User: My starting design is a 68-residue minibinder against a DUF1653 domain-containing protein from Candidatus Falkowbacteria.

Target: MSQPLKLGKYHHYKGKEYDVIGFARHSETLEEMVVYRALYNDDRFGPEALWVRPQSLFLSNVIVDGRAIPRFKYIPKLYVGCSLTQAPSEFRAQVESFKNSLRADYDILDFVGLVAGTDTDVFLHDTDCVRSCDLFVAICDYPAIGLGYELGVALEMGKPVIALARHAACVSRLVLGINKPNFHFYRYTELFETLSVIANEIAAEK

Starting design: MERALLVVYPRLGRLVAEIRFPSGRRIRRSYPASMSAKAVARALKREFREEGVELLTSEEAFELYRRR

Predicted complex (target, then binder):
Amino acid sequence: MSQPLKLGKYHHYKGKEYDVIGFARHSETLEEMVVYRALYNDDRFGPEALWVRPQSLFLSNVIVDGRAIPRFKYIPKLYVGCSLTQAPSEFRAQVESFKNSLRADYDILDFVGLVAGTDTDVFLHDTDCVRSCDLFVAICDYPAIGLGYELGVALEMGKPVIALARHAACVSRLVLGINKPNFHFYRYTELFETLSVIANEIAAEK
Amino acid sequence: MERALLVVYPRLGRLVAEIRFPSGRRIRRSYPASMSAKAVARALKREFREEGVELLTSEEAFELYRRR
Repeated sequence: MSQPLKLGKYHHYKGKEYDVIGFARHSETLEEMVVYRALYNDDRFGPEALWVRPQSLFLSNVIVDGRAIPRFKYIPKLYVGCSLTQAPSEFRAQVESFKNSLRADYDILDFVGLVAGTDTDVFLHDTDCVRSCDLFVAICDYPAIGLGYELGVALEMGKPVIALARHAACVSRLVLGINKPNFHFYRYTELFETLSVIANEIAAEK
Repeated sequence: MERALLVVYPRLGRLVAEIRFPSGRRIRRSYPASMSAKAVARALKREFREEGVELLTSEEAFELYRRR
């Protein structure tokens, strides 16, 4: 079954990418329309060209090499949370590399609050990431009160959550005791093995 | 001086650089996959500094926070 139409990034079957920014109704025909922006510089129409298309056509399939594939394939939004203050620098670098591997398939909602300047800006940015994500990936190897807050927000909103920790990590019993259908906890030997856990969770949500 | 997050990563056979502002604005640049991520980052930092924007990686942003 096709997914509901979402705001966010889409991969067009011809290879270009777009950001769906809104929906509209054609004032004369009453046809439902998708409003989207190019994520590339068009030689004719410039950077960030704005387009509109009937919703039914946007969500349709096309035949490529005998296979039906989506005309526009949604790119899921992931928020990856991890301790900044308690995690050693080597682990933080590993997490950044892990996020780069995820960027091959997903839109990673980065922690931009550190560049914003005020503590309120950090709060607003981080909670916006939790609120707008399709999957919250919580790296629980090191304690972080902020990560715990984000977990609470995600769980109360019914967001899918995957919490990760290496086998030896001491994870709060409050986290280990979570018994909600939208929460899954996995222990890993190598962080990068969890790329498949994430992919399976996203496939299951279709 | 305005600050923005810089992320450089491979995607779809190219090297992609994204500049992410706290406002939610994103600027995306694309380069041949053979280019050095460090060289791309250095060039972008110079370019944006001339326009009043300091580009920081996640680690650089954290280091500035930790020092205050």

How does it sit?

Advisor: All structures and binding effects here are computed estimates, untested by experiment. On the binder's strands, Leu5 rests on target Asp110 and Val112, Val7 and Tyr9 lie against target Arg103, and arginines form salt bridges with target Glu17, Asp107 and Asp110. Binder loop residue Pro22 meets target Val115, Ala116 and His125, while the binder's second helix covers target Leu84, Thr85, Arg92 and Leu114. Each mutant builds on the best design so far, the incumbent.

User: Is the version with Ala61Glu and Tyr65Ala a better binder than the start?

Advisor: No, it is predicted to be far poorer. In the binder's second helix, Ala61 sits against target Leu114, which Tyr65 also grazes. The mutant cannot be placed reliably on the target. A carboxylate beside leucine may be costly, but so may losing the aromatic ring.

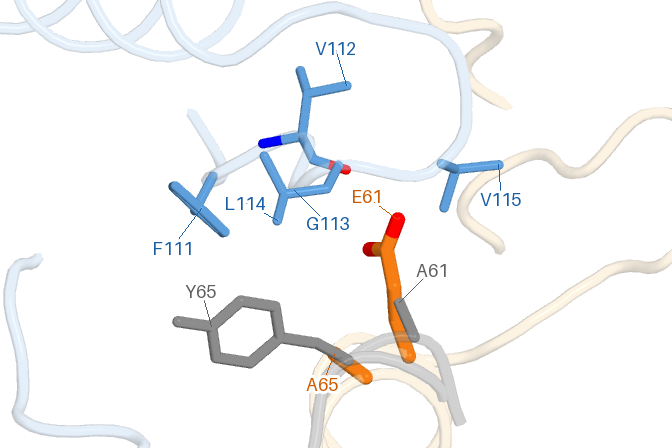
Ala61Glu and Tyr65Ala near target Leu114, with old side chains gray, new ones orange and target residues blue. These views use one predicted model apiece and draw its polar contacts as dashes; only those that persist from model to model count as bonds in the text.

User: Would ordering Val8Tyr with Ser58Glu give me a better binder?

Advisor: No, a worse one is expected. Position 8, on the binder's first strand, only brushes target Asn100 either way. Helical Ser58 skims target Glu96 and Leu114; glutamate there pairs with target Lys99 but approaches the target's acidic Glu96 and Asp110. Repulsion may outweigh the new salt bridge, though the tyrosine could also contribute.

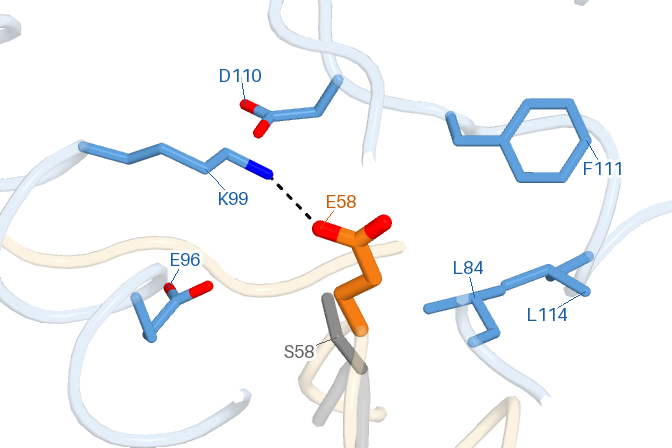
Ser58Glu among target Glu96, Lys99 and Asp110.

User: Which binds more tightly, the mutant with Leu12Ile and Arg28Lys or the incumbent?

Advisor: The incumbent, by prediction. Binder loop position 12 loses its faint contact with target His11 and Glu17. On the third strand, Lys28 keeps arginine's salt bridge to target Glu17 but sits near the target's positive Lys9. Binder Arg11 also loses a hydrogen bond to the backbone of target Arg103. Any of these could matter.

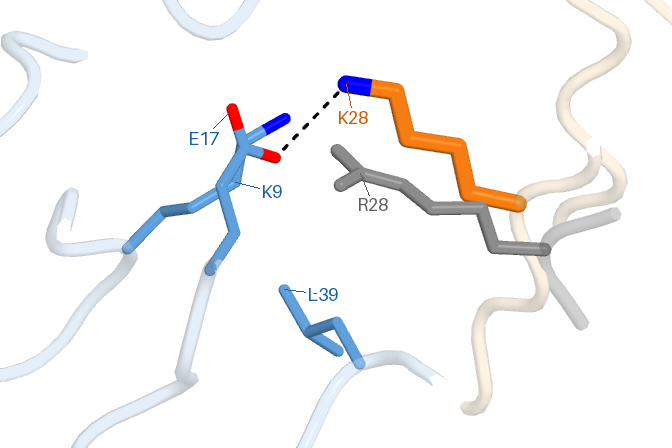
Arg28Lys beside target Lys9, Glu17 and Leu39.

User: Is the Arg20Lys version a better binder than the incumbent?

Advisor: Yes, it is predicted to be better, and becomes the incumbent. On the binder's second strand, Arg20 pairs with target Asp110 and hydrogen-bonds to the backbone of target Ile108, but lies near target Lys9 and Arg103. Lysine keeps both bonds, nestles against the aspartate and avoids those positive neighbours. Binder Arg26 loses both its proximity to target Lys9 and its bridge to target Asp107. Reduced repulsion plausibly explains the gain.

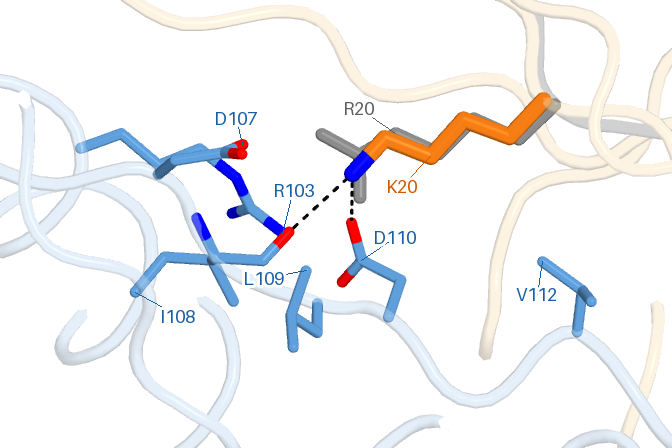
Arg20Lys with target Arg103, Ile108 and Asp110.

User: Would ordering Leu5Ser with Lys20Arg improve on what I have now?

Advisor: No, the modelled binding is worse. First-strand Leu5 touches target Asp110 and Val112, whereas the smaller serine reaches only the valine. Binder Arg20 keeps the backbone bond to target Ile108 but pairs with target Asp107 instead of Asp110. Since this reverses a favorable substitution, the serine's own cost is unclear.

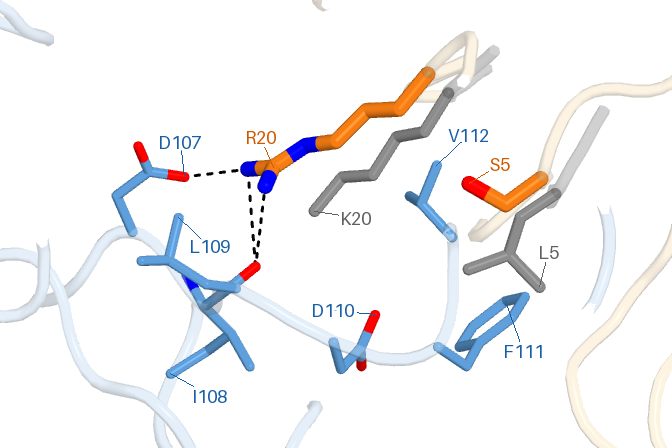
Lys20Arg and Leu5Ser near target Asp107, Asp110 and Val112.

User: Between Ala4Ile and the incumbent, which binds more tightly?

Advisor: The incumbent is predicted to. Either side chain at this first-strand position scarcely reaches target Val115. Elsewhere, binder Pro22 loses contact with that valine, and binder Arg25 and Arg26 gain salt bridges, the latter returning near target Lys9. These mixed shifts give no clear explanation.

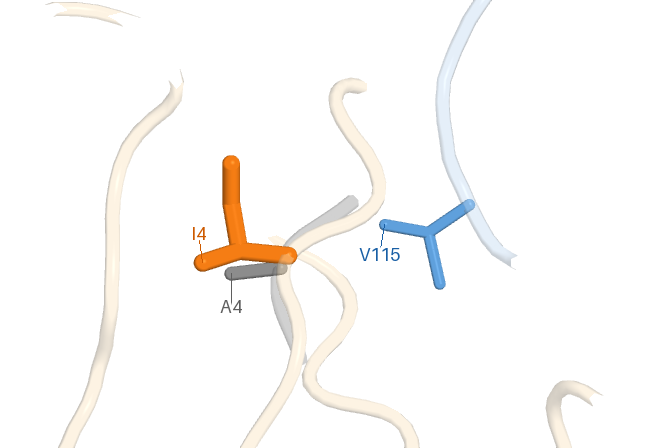
Ala4Ile beside target Val115.

User: Does Val7Ala with Tyr9Glu make a better binder?

Advisor: No, a far poorer one is predicted. On the incumbent's first strand, both residues lie against target Arg103, and Tyr9 also meets target Asn100. The mutant has no dependable bound arrangement. Glutamate might seem a natural partner for arginine, but this patch may need the nonpolar surface that both substitutions remove.

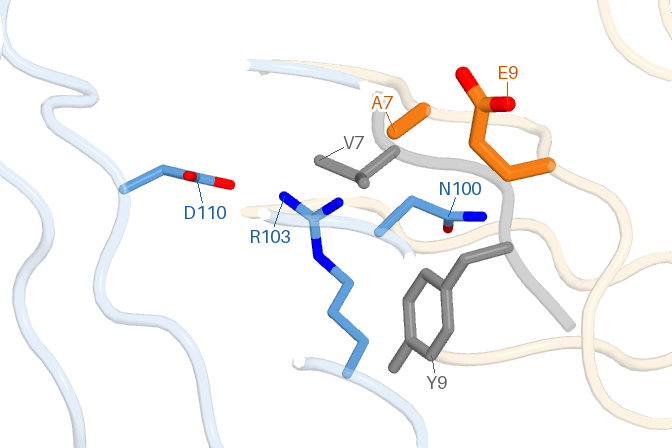
Tyr9Glu and Val7Ala near target Asn100 and Arg103.

User: Would I get a better binder by ordering Lys20Arg with Pro22Ala?

Advisor: No, it is expected to bind worse. Binder Arg20 keeps lysine's contacts and adds a bridge to target Asp107, but again approaches target Lys9 and Arg103. Binder Ala22 retains its backbone hydrogen bond to target His125 while losing proline's fit against target Val115, Ala116 and His125. Both charge crowding and lost packing may hurt.

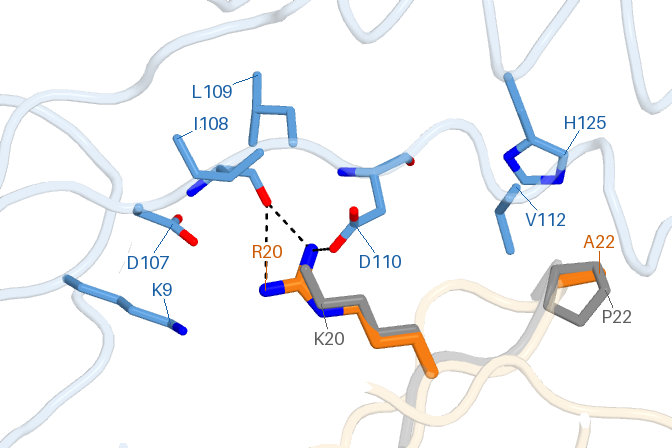
Lys20Arg and Pro22Ala with target Lys9, Asp107, Asp110 and His125.

User: Compare Val8Ile plus Ser58Pro with the incumbent: which binds more tightly?

Advisor: Neither; the predictions look equivalent, so the incumbent stays. Binder Ile8, like valine, hardly touches target Asn100. Pro58 settles against target Glu96, which serine only skims, but the closer contact brings no evident gain in this pairing.

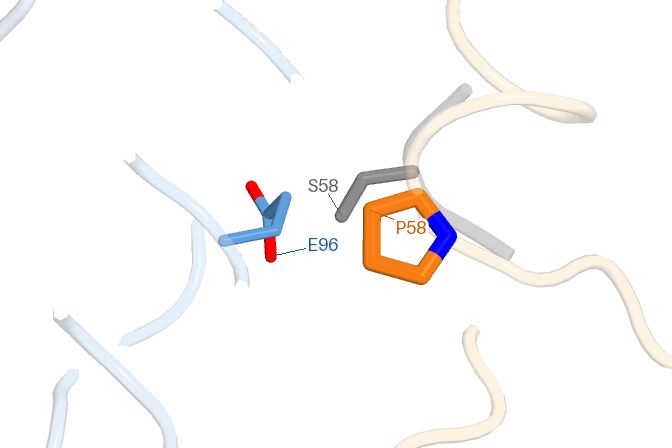
Ser58Pro beside target Glu96.

User: Is the mutant with Leu12Asp and Lys20Val better than the incumbent?

Advisor: No, its computed binding is poorer. Binder Asp12 replaces a light loop contact with a negative charge near target Glu17. Binder Val20 touches target Val112, but its side chain can form neither the salt bridge to target Asp110 nor the hydrogen bond to target Ile108. Either substitution could account for the decline.

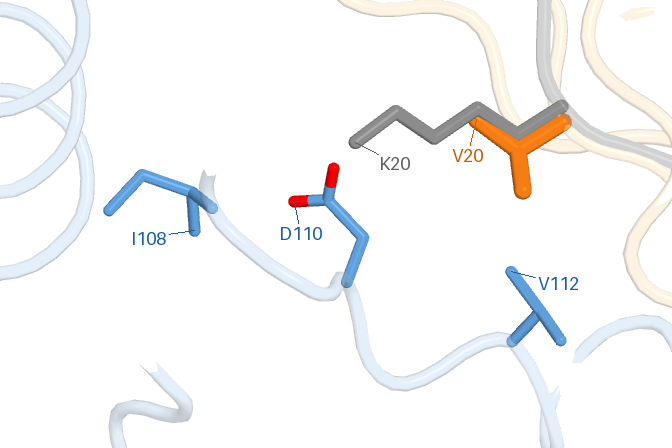
Lys20Val near target Ile108, Asp110 and Val112.

User: Would ordering Arg28Leu with Ser58Pro give me a better binder?

Advisor: Yes, a better one is predicted, and both substitutions join Lys20 in the incumbent. Binder position 28 trades its salt bridge with target Glu17 for nonpolar contact with target Leu39, while Pro58 rests on target Glu96. Binder Arg25 gains a bridge to target Glu48, and binder Arg26 leans on target Lys9. In exchange, binder Glu18 loses its bridge to that lysine, and binder Arg11 nears it and releases the backbone of target Arg103. Proline's earlier neutral showing points toward leucine as the cause, but neither substitution is tested alone.

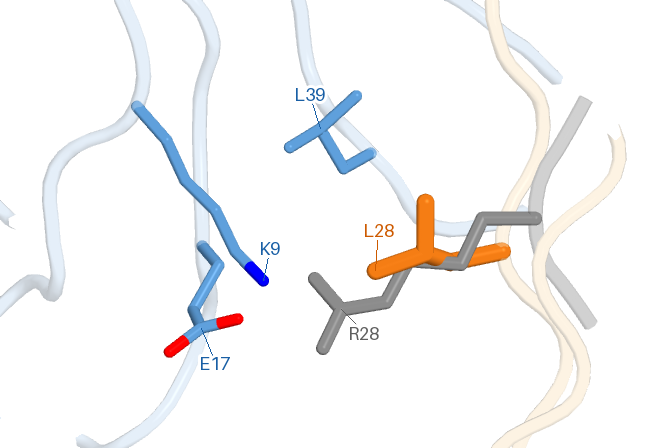
Arg28Leu with target Lys9, Glu17 and Leu39.

User: Which holds the target more tightly, Leu12Arg or the incumbent?

Advisor: Neither; they are modelled as equivalent, and Leu12 stays. Leucine only grazes target His11 and Glu17, whereas arginine lies against the histidine and hydrogen-bonds to it. Binder Arg11 also regains its bond to target Arg103. The cost of ordering a long, flexible side chain may offset these gains.

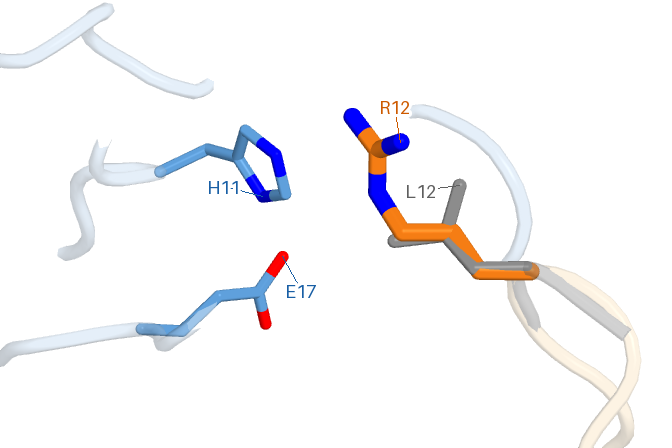
Leu12Arg beside target His11 and Glu17.

User: Is the Arg11Lys version a better binder?

Advisor: No, it is predicted to be on par, so Arg11 stays. At this first-strand position, lysine preserves the salt bridge to target Glu17 and remains near target Lys9. It rests against target Ala104 instead of hydrogen-bonding to its backbone. The positive charge may matter more than which side chain supplies it.

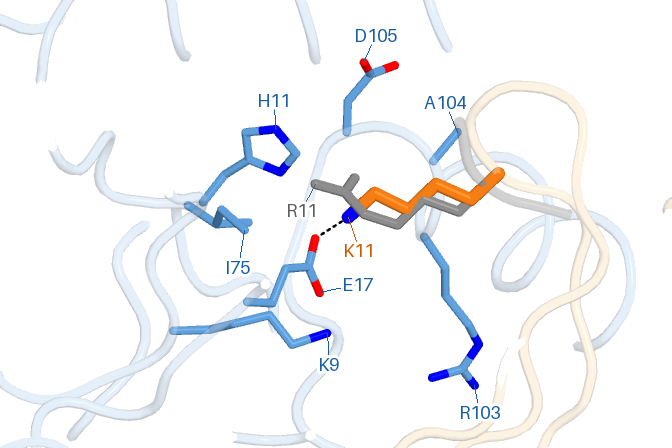
Arg11Lys among target Lys9, Glu17 and Ala104.

User: Would ordering Val8His with Arg11Ile improve my binder?

Advisor: No, the expected binding is far worse. Binder His8 gains a hydrogen bond through its backbone to target Asn100, which valine merely brushes. Binder Ile11 touches target Ala104 but loses the hydrogen bond there and the salt bridge to target Glu17. Since lysine is tolerated, the missing charge is a reasonable suspect, although histidine may share the blame.

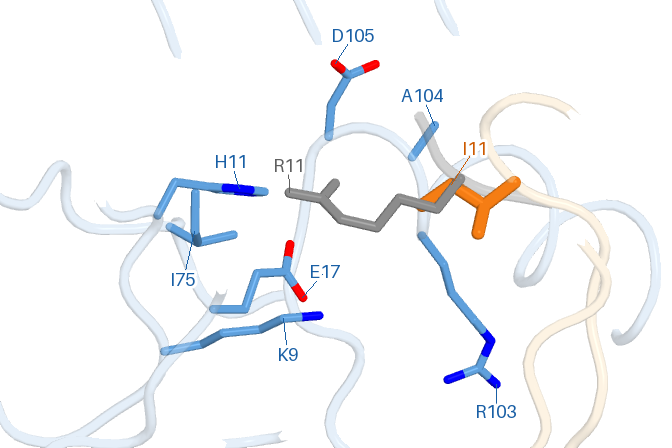
Arg11Ile among target Lys9, Glu17 and Ala104.

User: Compare Leu28Ile with the incumbent: which binds more tightly?

Advisor: Neither, according to the predictions, and Leu28 is kept. Both isomers lie against target Leu39, suggesting that this contact needs nonpolar bulk more than a particular branching pattern.

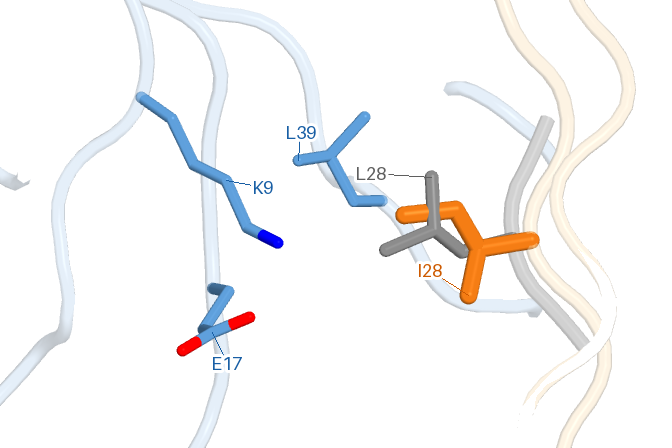
Leu28Ile near target Lys9, Glu17 and Leu39.

User: Is the Pro58Leu version better than the incumbent?

Advisor: No, their computed binding is about equal, so Pro58 remains. Leucine rests on target Glu96 just as proline does, so this helical position does not appear to depend on proline's rigid ring.

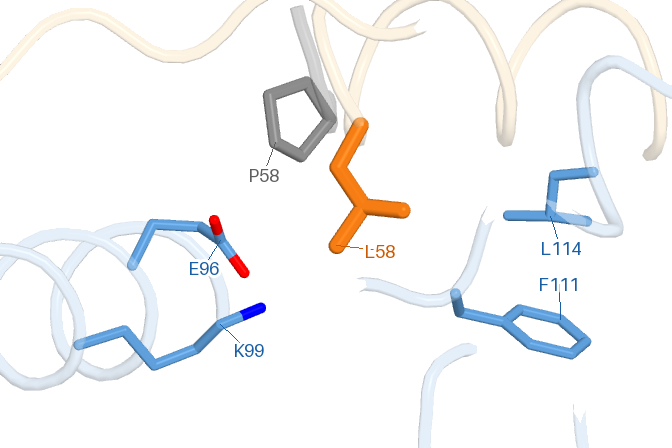
Pro58Leu near target Glu96, Lys99 and Leu114.

User: Which design is best overall?

Advisor: The one carrying Arg20Lys, Arg28Leu and Ser58Pro. It is predicted to bind far better than the start, with a confidently modelled interface.

Final design: MERALLVVYPRLGRLVAEIKFPSGRRILRSYPASMSAKAVARALKREFREEGVELLTPEEAFELYRRR

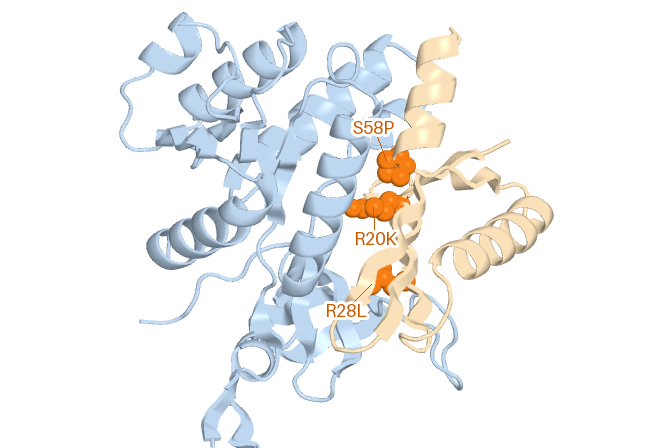
The final complex, with the target pale blue, the binder pale orange and the side chains changed by Arg20Lys, Arg28Leu and Ser58Pro as orange spheres.

User: What does this target want from a binder?

Advisor: The predictions favor carefully placed positive charges: lysine at binder position 20, reaching target Asp110 and the Ile108 backbone, and arginine or lysine at 11, paired with target Glu17. Binder Arg25 adds a salt bridge to target Glu48, and binder Arg26 to target Asp19 and Asp107.

Around these, they favor close packing: leucine or isoleucine at 28 against target Leu39, and proline or leucine at 58 against target Glu96. They also support keeping binder Leu5, Val7, Tyr9, Pro22, Ala61 and Tyr65, although that evidence comes from paired substitutions. Binder Glu59, Phe62 and Glu63 engage target Arg92 but are never varied.

They argue against acidic side chains near target Glu17 or Glu96, arginine at 20 beside target Lys9 and Arg103, isoleucine at 4, and shrinking the side chains that cover target Arg103 and Leu114. An added salt bridge or hydrogen bond does not by itself ensure better predicted binding.